Researcher: A phenylalanine sits amid the helices and loops of this site on an alphaproteobacterial biotin synthase protein.

The target sequence is: MLPPKIFMTDRHRLPNWKEVLLTLPEGTGVILRDYDAPDRKKMAEQVADICAARGLVLSIGGDPELALALGAGLHMPEKQGPTLFRHLSRIPANALVTLSVHSARGVISARQVSVDAVLISPVFPTNSHPNAATLGPMRFASLVKDCPCPVYALGGMSETRLKRLGTFRAHNVVGYAAIEAFAV

The starting minibinder is: LRELRKAVLDFLFVFLGNEIPKGVEEARKAGKSEEETYKIKKALQKIYSEKYNKVDKIFEKLIKEAEK

Predicted starting complex, target first:
């Protein structure tokens, strides 16, 4: 049920996002981000068509009505746990419900919503936010320890960095989410 | 009235939200499979989401009437 990895869209950083989607293995997760795209609905429809054809697991970020219209999962930012909770009754049982988590408060919200998984970020520095504070492995591990659900690491992630986190000891870390790690 | 709506909904999120994992844990203790437990989680989410929304709709109506 849970995808082993999640591609996060960002067409400014990866203008070839369609090519990326076409390369992803079946069962890979996709979260549509691109919150400020002027044609976001059109982009979402294109992403949904590709995901359906490729057997990818789509979630829509930040827009419950768009997610419902597309029959997709829903991904919400940490502070929008109550918004996610409001829409749980309308989300299809087979669609993913996920929450961004940056803090202990986010872990609590994820429990209250009973999300299918959390994306804990930012673990490592990224090109988009090079000066932003990051968790690093120790704070990431601390949040994971308290987390009652499956976890994806996000922020500067790759296969190599997932191994660096020592995920052997944290059995609820399913994989990672990334933008540029999937670049082609 | 908007402040009261926020306070009540914040409380309900905490209270109703905590009931879902309690029900899931009870199902696990009763020996339910992972598939059965997942279905129970989704059913509880639906029930408590609907209760939360019912209260929110009542507040929406009251605020709309008060602001006429």
């Amino acid at each position: 049920m849970l995808p082993p990895k999640i591609f996060m869209t960002d067409r400014h950083r990866l203008p070839n996002w369609k090519e990326v989607l076409l390369t992803l293995p079946e069962g890979t997760g996709v979260i549509l981000r691109d919150y400020d795209a002027p044609d976001r609905k059109k982009m979402a429809e294109q992403v949904a068509d590709i995901c359906a054809a490729r057997g990818l697991v789509l979630s829509i970020g930040g827009d419950p009505e768009l997610a419902l219209a597309l029959g997709a999962g829903l991904h919400m930012p940490e502070k929008q746990g109550p918004t996610l909770f409001r829409h749980l009754s309308r989300i299809p049982a087979n669609a993913l419900v996920t929450l961004s988590v940056h803090s202990a408060r986010g872990v609590i919200s994820a429990r209250q919503v009973s999300v299918d998984a959390v994306l804990i970020s930012p673990v490592f520095p990224t090109n988009s936010h090079p000066n932003a504070a990051t968790l690093g492995p120790m704070r990431f591990a601390s949040l994971v320890k308290d987390c009652p659900c499956p976890v994806y690491a996000l922020g500067g992630m790759s296969e190599t960095r997932l191994k660096r986190l020592g995920t052997f000891r944290a059995h609820n870390v399913v994989g990672y989410a990334a933008i540029e790690a999937f670049a082609v | 009235l908007r402040e009261l709506r926020k306070a009540v909904l914040d409380f309900l999120f905490v209270f109703l939200g905590n009931e879902i994992p309690k029900g899931v844990e009870e199902a696990r203790k009763a020996g339910k499979s992972e598939e059965e437990t997942y279905k129970i989680k989704k059913a509880l989410q639906k029930i408590y989401s609907e209760k939360y929304n019912k209260v929110d709709k009542i507040f929406e109506k009251l605020i709309k009437e008060a602001e006429k």

How do they meet?

Modeller: That residue, target Phe85, faces both binder helices. The first also reaches target Arg111 and Gln112, while the second runs past Arg86, Ser89 and Asp116. All structures and outcomes here are computed predictions, plausible but unconfirmed by measurement.

Researcher: Comparing each candidate with the best design so far, what does Phe13Tyr/Tyr48Leu/Ser49Tyr/Glu50Ile do in the binder?

Modeller: Predicted affinity falls sharply, and no reliable bound arrangement emerges. Binder Ser49 normally hydrogen-bonds to the backbone of target Phe85, Arg86 and Ser89, where tyrosine may not fit. The added hydroxyl at binder position 13 could also disturb packing, but no swap is isolated.

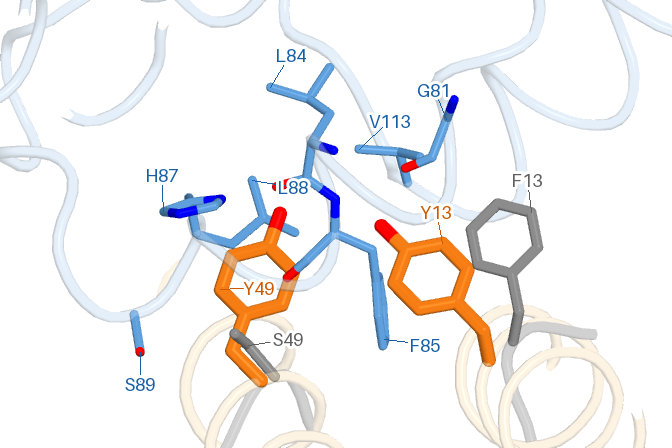
Phe13Tyr and Ser49Tyr overlaid on the earlier pose near target Phe85 and Ser89, with old side chains gray, new ones orange and target residues blue. Only one of the repeated predictions is pictured each time, with dashes for its possible hydrogen bonds; only those that persist from model to model count as bonds in the text.

Researcher: What about Leu16Ile/Pro21Glu/Lys41Asn?

Modeller: Computed binding goes down steeply, leaving the binder's placement uncertain. Its original Lys41 bonds to the target's Ser114 backbone and forms a salt bridge with Asp116. Shorter, neutral asparagine cannot keep that charge pair, though the other swaps may contribute.

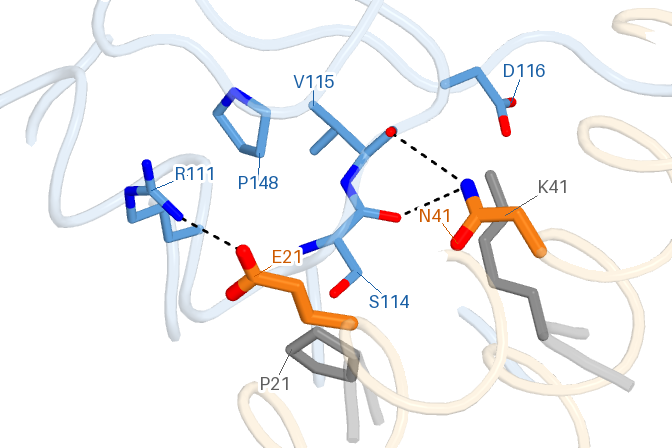
Lys41Asn and Pro21Glu near target Arg111, Ser114 and Asp116.

Researcher: And Tyr52Phe, on the second helix?

Modeller: Predicted affinity holds about level, so tyrosine stays. Either ring rests against target Phe85 and Arg86, suggesting that the hydroxyl adds little.

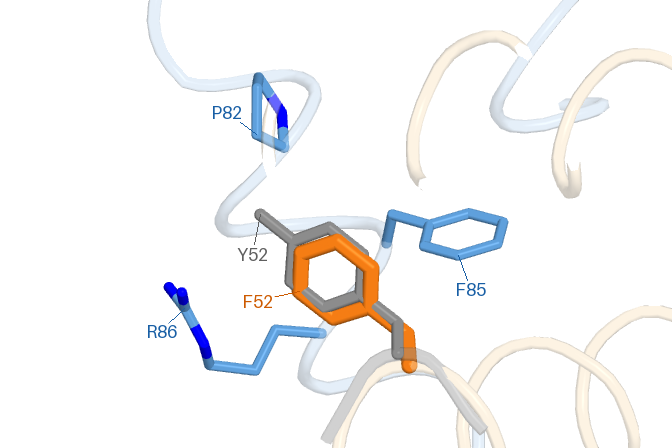
Tyr52Phe beside target Pro82, Phe85 and Arg86.

Researcher: How does Gly17Glu/Ser49Glu/Tyr52Thr fare?

Modeller: There is a large decrease in predicted affinity, with no dependable docking. Glutamates replace small residues near target Phe85, and threonine removes a ring that lay against it. Crowding and lost packing are both plausible causes.

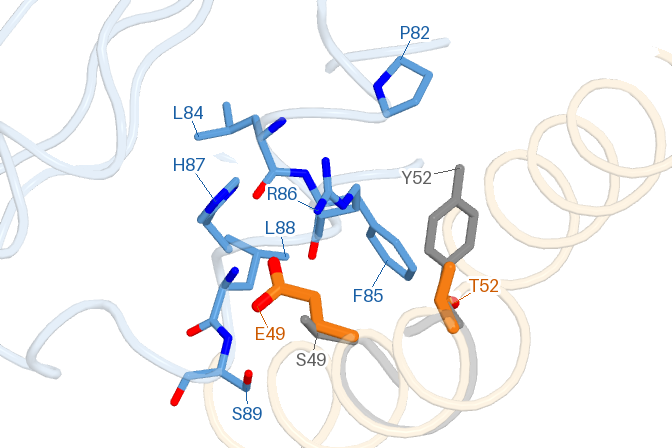
Ser49Glu and Tyr52Thr overlaid on the earlier pose near target Phe85, Arg86 and Ser89.

Researcher: What happens with Val14Ala/Pro21Asp/Tyr38Lys/Tyr52Phe?

Modeller: Computed binding goes down a long way. Binder Asp21 gains a salt bridge to target Arg111, but position 38 loses its hold on the target's Ala93 backbone and Asp116. Binder Ala14 only brushes target Gln112, as valine did, and binder Phe52 keeps the ring contacts. A new charge pair does not guarantee a gain.

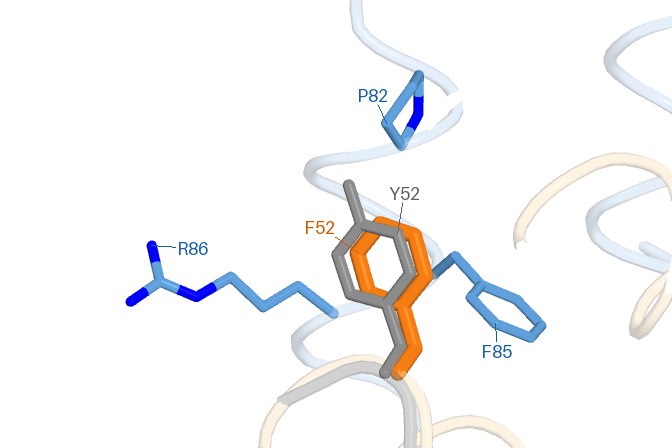
Tyr52Phe with target Pro82, Phe85 and Arg86.

Researcher: What is the effect of Pro21Ser/Tyr38His/Lys41Ser?

Modeller: Predicted affinity falls far below that of the best design so far, and the binder finds no convincing position. Short, uncharged serine probably cannot stand in for binder Lys41 against target Asp116, although the other swaps may share the blame.

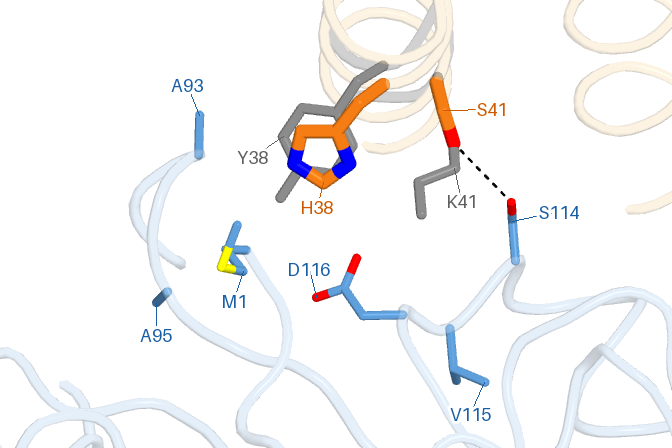
Tyr38His and Lys41Ser near target Ala93, Ser114 and Asp116.

Researcher: And Tyr38Lys alone?

Modeller: Predicted affinity is essentially unchanged, and the swap is set aside. Lysine makes no lasting contact, so tyrosine's contacts with target Ala93 and Asp116 look dispensable. The loss in the earlier candidate containing this swap probably involves Val14Ala, Pro21Asp or the combination of swaps.

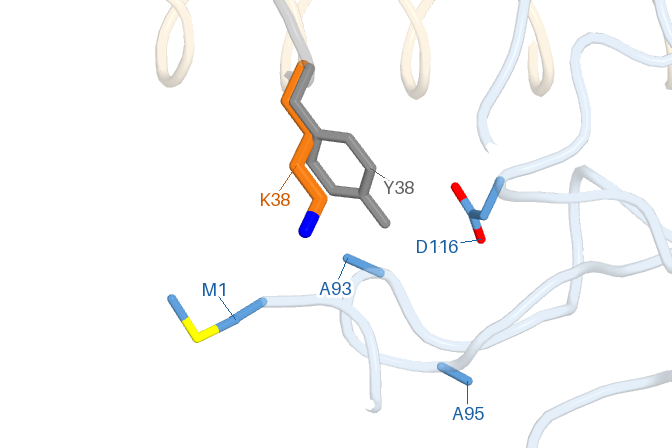
Tyr38Lys near target Met1, Ala93 and Asp116.

Researcher: What does Asn18Asp do on the first helix?

Modeller: Predicted affinity rises, making this the best design so far. Asparagine's hydrogen bond to target Arg111 becomes a salt bridge, and aspartate also bonds to target Gln112, as do the backbones of binder Phe13 and Val14. Adding charge without bulk seems to seat this helix better, although binder Tyr38 loses its bond to target Ala93.

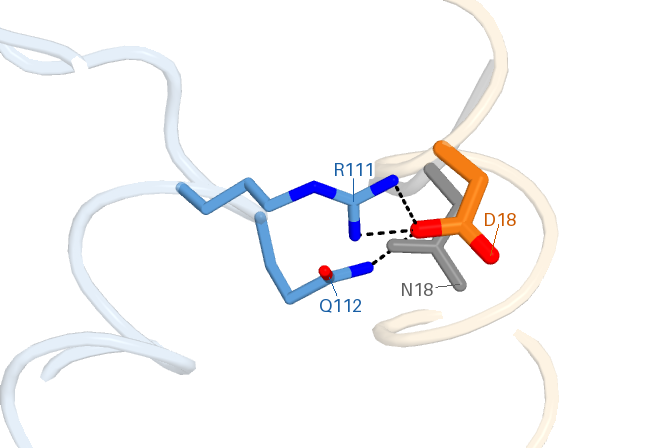
Asn18Asp beside target Arg111 and Gln112.

Researcher: What follows from Phe15Glu/Leu16Tyr/Lys64Arg/Lys68Gln?

Modeller: Computed binding goes up, and all four swaps carry forward. Binder Tyr16 lies against target Phe85, which leucine only grazed, while binder Tyr52 leaves target Arg86. The other swapped positions make no stable contact, so ring packing is a likely explanation, though not an isolated one.

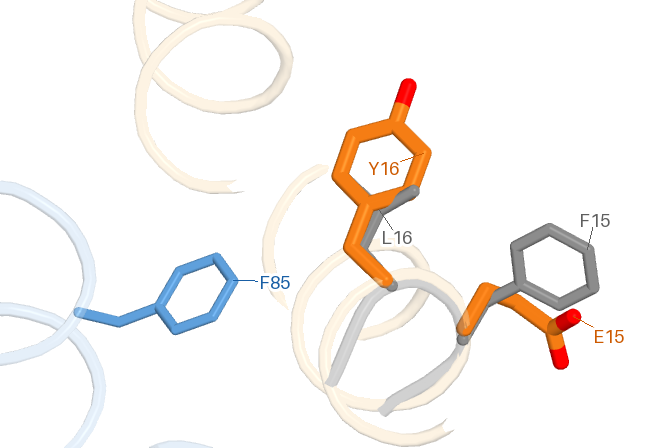
Leu16Tyr and Phe15Glu with target Phe85.

Researcher: How about Gly17Gln/Tyr38His/Tyr48Ile?

Modeller: Predicted affinity decreases greatly. Binder Gln17 now presses on target Gln112, while binder Phe13 loses contact with target Gly81 and Pro82. Histidine also drops tyrosine's bond to target Asp116. Bulk in place of glycine may shift the first helix, but the swaps cannot be separated.

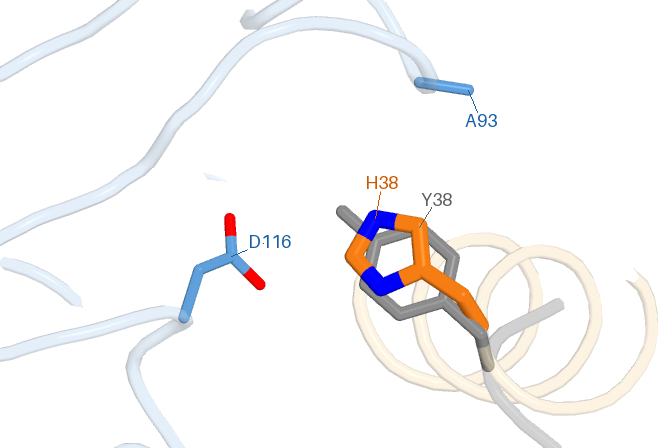
Tyr38His near target Ala93 and Asp116.

Researcher: And Lys42Arg, on the second helix?

Modeller: Computed binding stays about the same, so lysine remains. Arginine trades a salt bridge with target Asp116 for a hydrogen bond to the target's Ala93 backbone, apparently an even exchange.

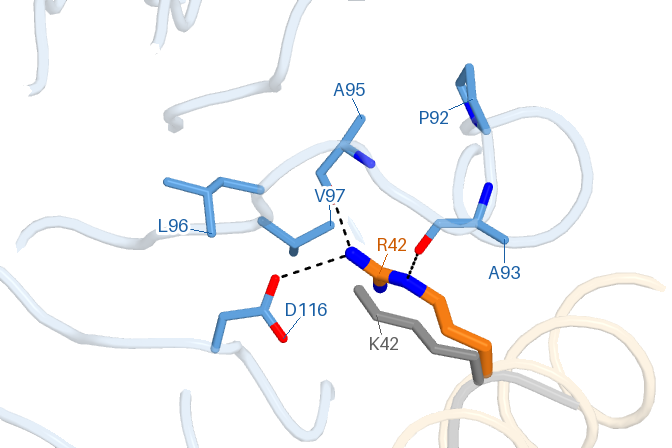
Lys42Arg near target Pro92, Ala93 and Asp116.

Researcher: What about Pro21Thr, on the first?

Modeller: Predicted affinity hardly moves, and the best design so far stands. Both residues merely skim target Arg111 and Ser114. Neighbouring binder Ile20 shifts from target Ser114 to Phe85 without evident benefit.

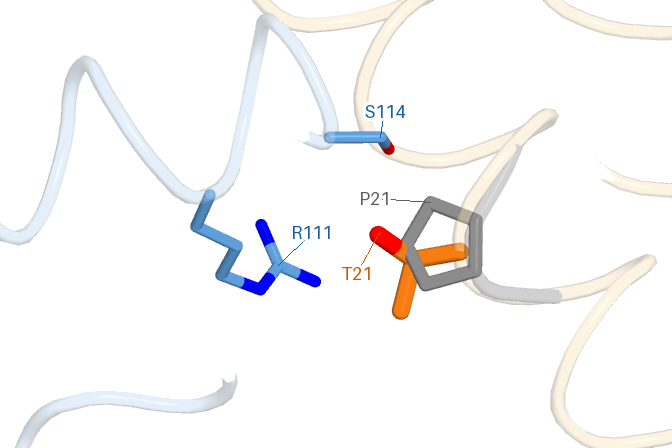
Pro21Thr near target Arg111 and Ser114.

Researcher: What does Phe13Ile do?

Modeller: Predicted affinity falls steeply. The ring spans target Gly81, Pro82, Phe85, Ser109, Gln112 and Val113, whereas isoleucine reaches only Phe85 and Gln112. Binder Val14 and Asp18 also lose their bonds to Gln112. Being hydrophobic is apparently not enough without the ring's breadth.

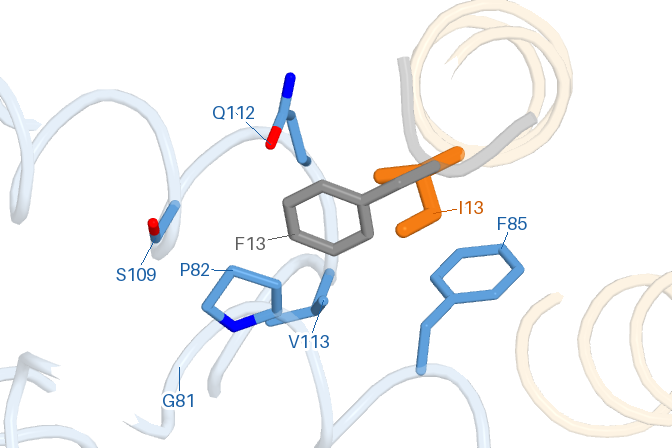
Phe13Ile among target Pro82, Phe85, Gln112 and Val113.

Researcher: And the candidate Asp10Tyr/Asp18Ser/Lys39Ile/Lys41Gln?

Modeller: Computed binding goes down. Binder Ser18 and Gln41 retain hydrogen bonds to target Gln112 and Ser114, respectively, but the salt bridges to target Arg111 and Asp116 disappear. Binder positions 10 and 39 make no lasting contact, so the missing charge pairs are the likelier cause.

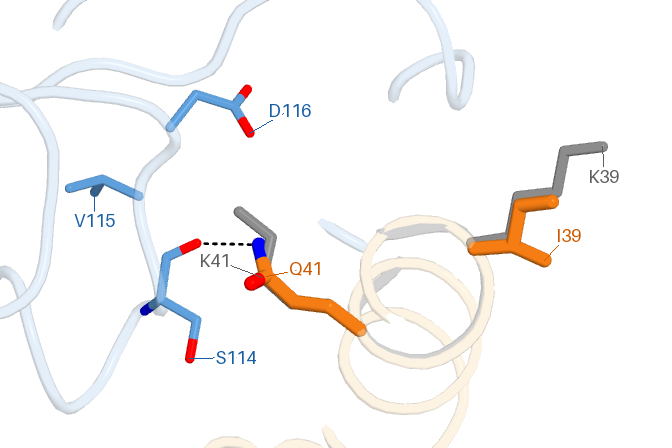
Lys41Gln and Lys39Ile with target Ser114, Val115 and Asp116.

Researcher: How does Phe13Val compare?

Modeller: It brings a large fall in predicted affinity. Like isoleucine, valine touches only target Phe85 and Gln112, and the neighbouring bonds to Gln112 vanish. This supports the idea that smaller, branched side chains underfill the patch.

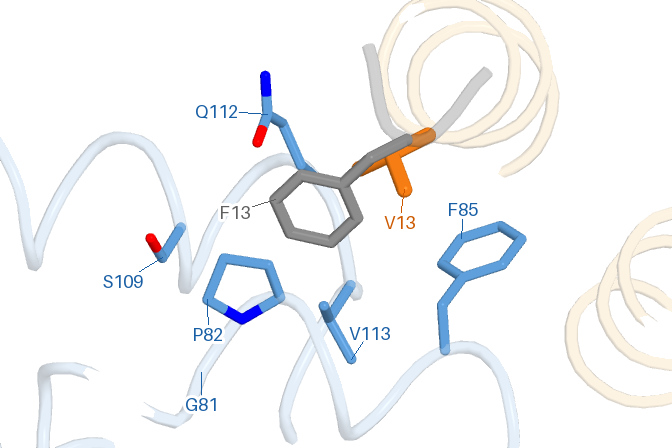
Phe13Val among target Gly81, Phe85, Ser109 and Gln112.

Researcher: What about Phe13Lys/Tyr16Phe/Pro21Thr?

Modeller: Predicted affinity decreases sharply. Binder Lys13 bonds to the target's Pro82 backbone but keeps only Phe85 from the ring's packing partners. Binder Phe16 still meets Phe85, and Thr21 bonds to target Ser114. Given the single swaps, losing Phe13 is the probable cause.

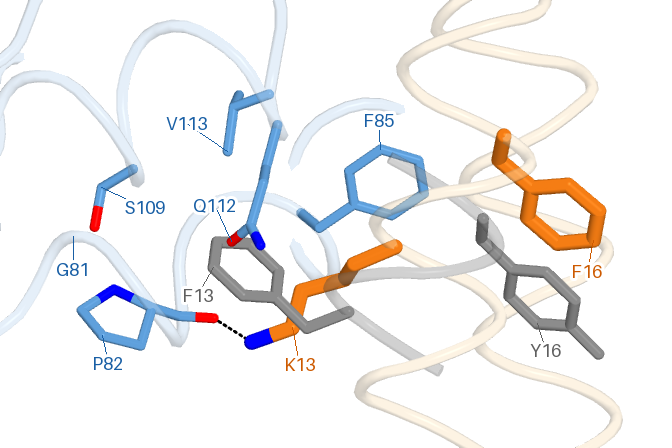
Phe13Lys and Tyr16Phe near target Pro82, Phe85 and Gln112.

Researcher: And Pro21Thr/Lys42Arg/Lys57Ala?

Modeller: Predicted affinity increases, and all three swaps are kept. Binder Arg42 gives up lysine's salt bridge and bonds to the backbone of target Ile91, Pro92 and Ala93, which suits its broad hydrogen-donating tip. Binder Thr21 settles against target Arg111, while position 57 still has no stable contact. Since the first two swaps are neutral separately, the gain may reflect cooperation or an indirect effect of helix-favoring alanine.

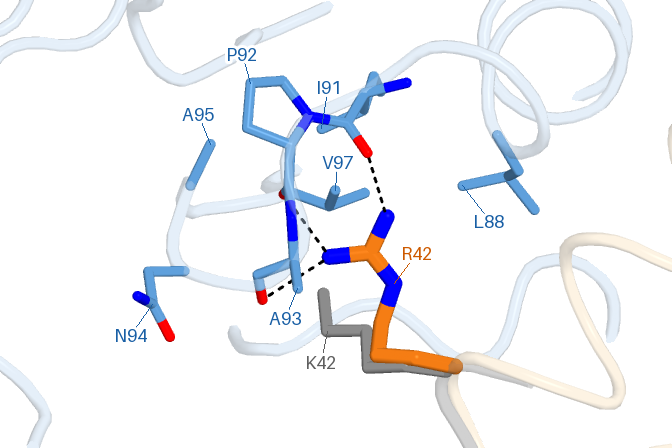
Lys42Arg beside target Ile91, Pro92 and Ala93.

Researcher: What comes of Tyr38Arg/Lys41Asp/Asn53Arg?

Modeller: Computed binding goes down heavily, with no trustworthy placement. Binder Asp41 would face target Asp116, lysine's former partner, and binder Arg53 would approach target Arg86, whose backbone asparagine bonded to. Repulsion at either spot could explain it.

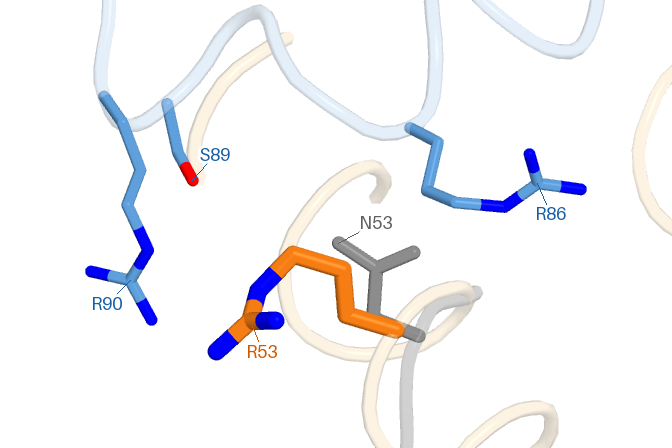
Asn53Arg near target Arg86, Ser89 and Arg90.

Researcher: Which design is best overall?

Modeller: The one carrying Phe15Glu/Leu16Tyr/Asn18Asp/Pro21Thr/Lys42Arg/Lys57Ala/Lys64Arg/Lys68Gln, with predicted affinity far above the start.

Its sequence is: LRELRKAVLDFLFVEYGDEITKGVEEARKAGKSEEETYKIKRALQKIYSEKYNKVDAIFEKLIREAEQ

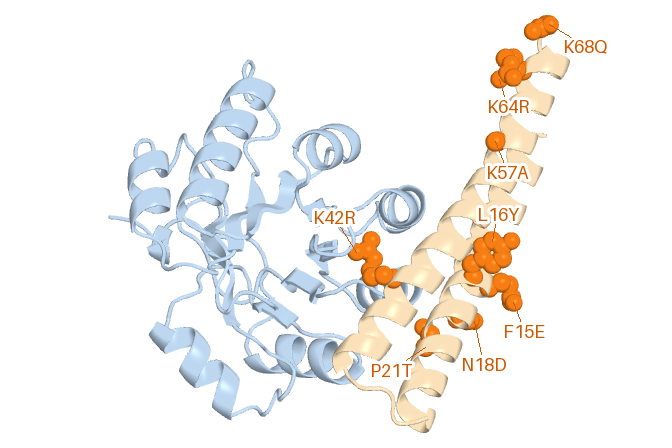
The final complex, with the target pale blue, the binder pale orange and side chains changed from the start as orange spheres.

Researcher: So what does this target want from a binder?

Modeller: The predictions favor aromatic packing around target Phe85, most clearly from binder Phe13, supported by rings at 16 and 52. They favor an acid at binder 18 for target Arg111 and, on evidence from combined swaps, lysine at 41 for target Asp116. Binder Arg42, Gln45, Ser49 and Asn53 supply polar side chains that bond to the target's backbone. The predictions disfavor smaller aliphatic residues at binder 13. Less certainly, they argue against bulk at 17 or 49, acids at 21, and like charges facing target Asp116 or Arg86.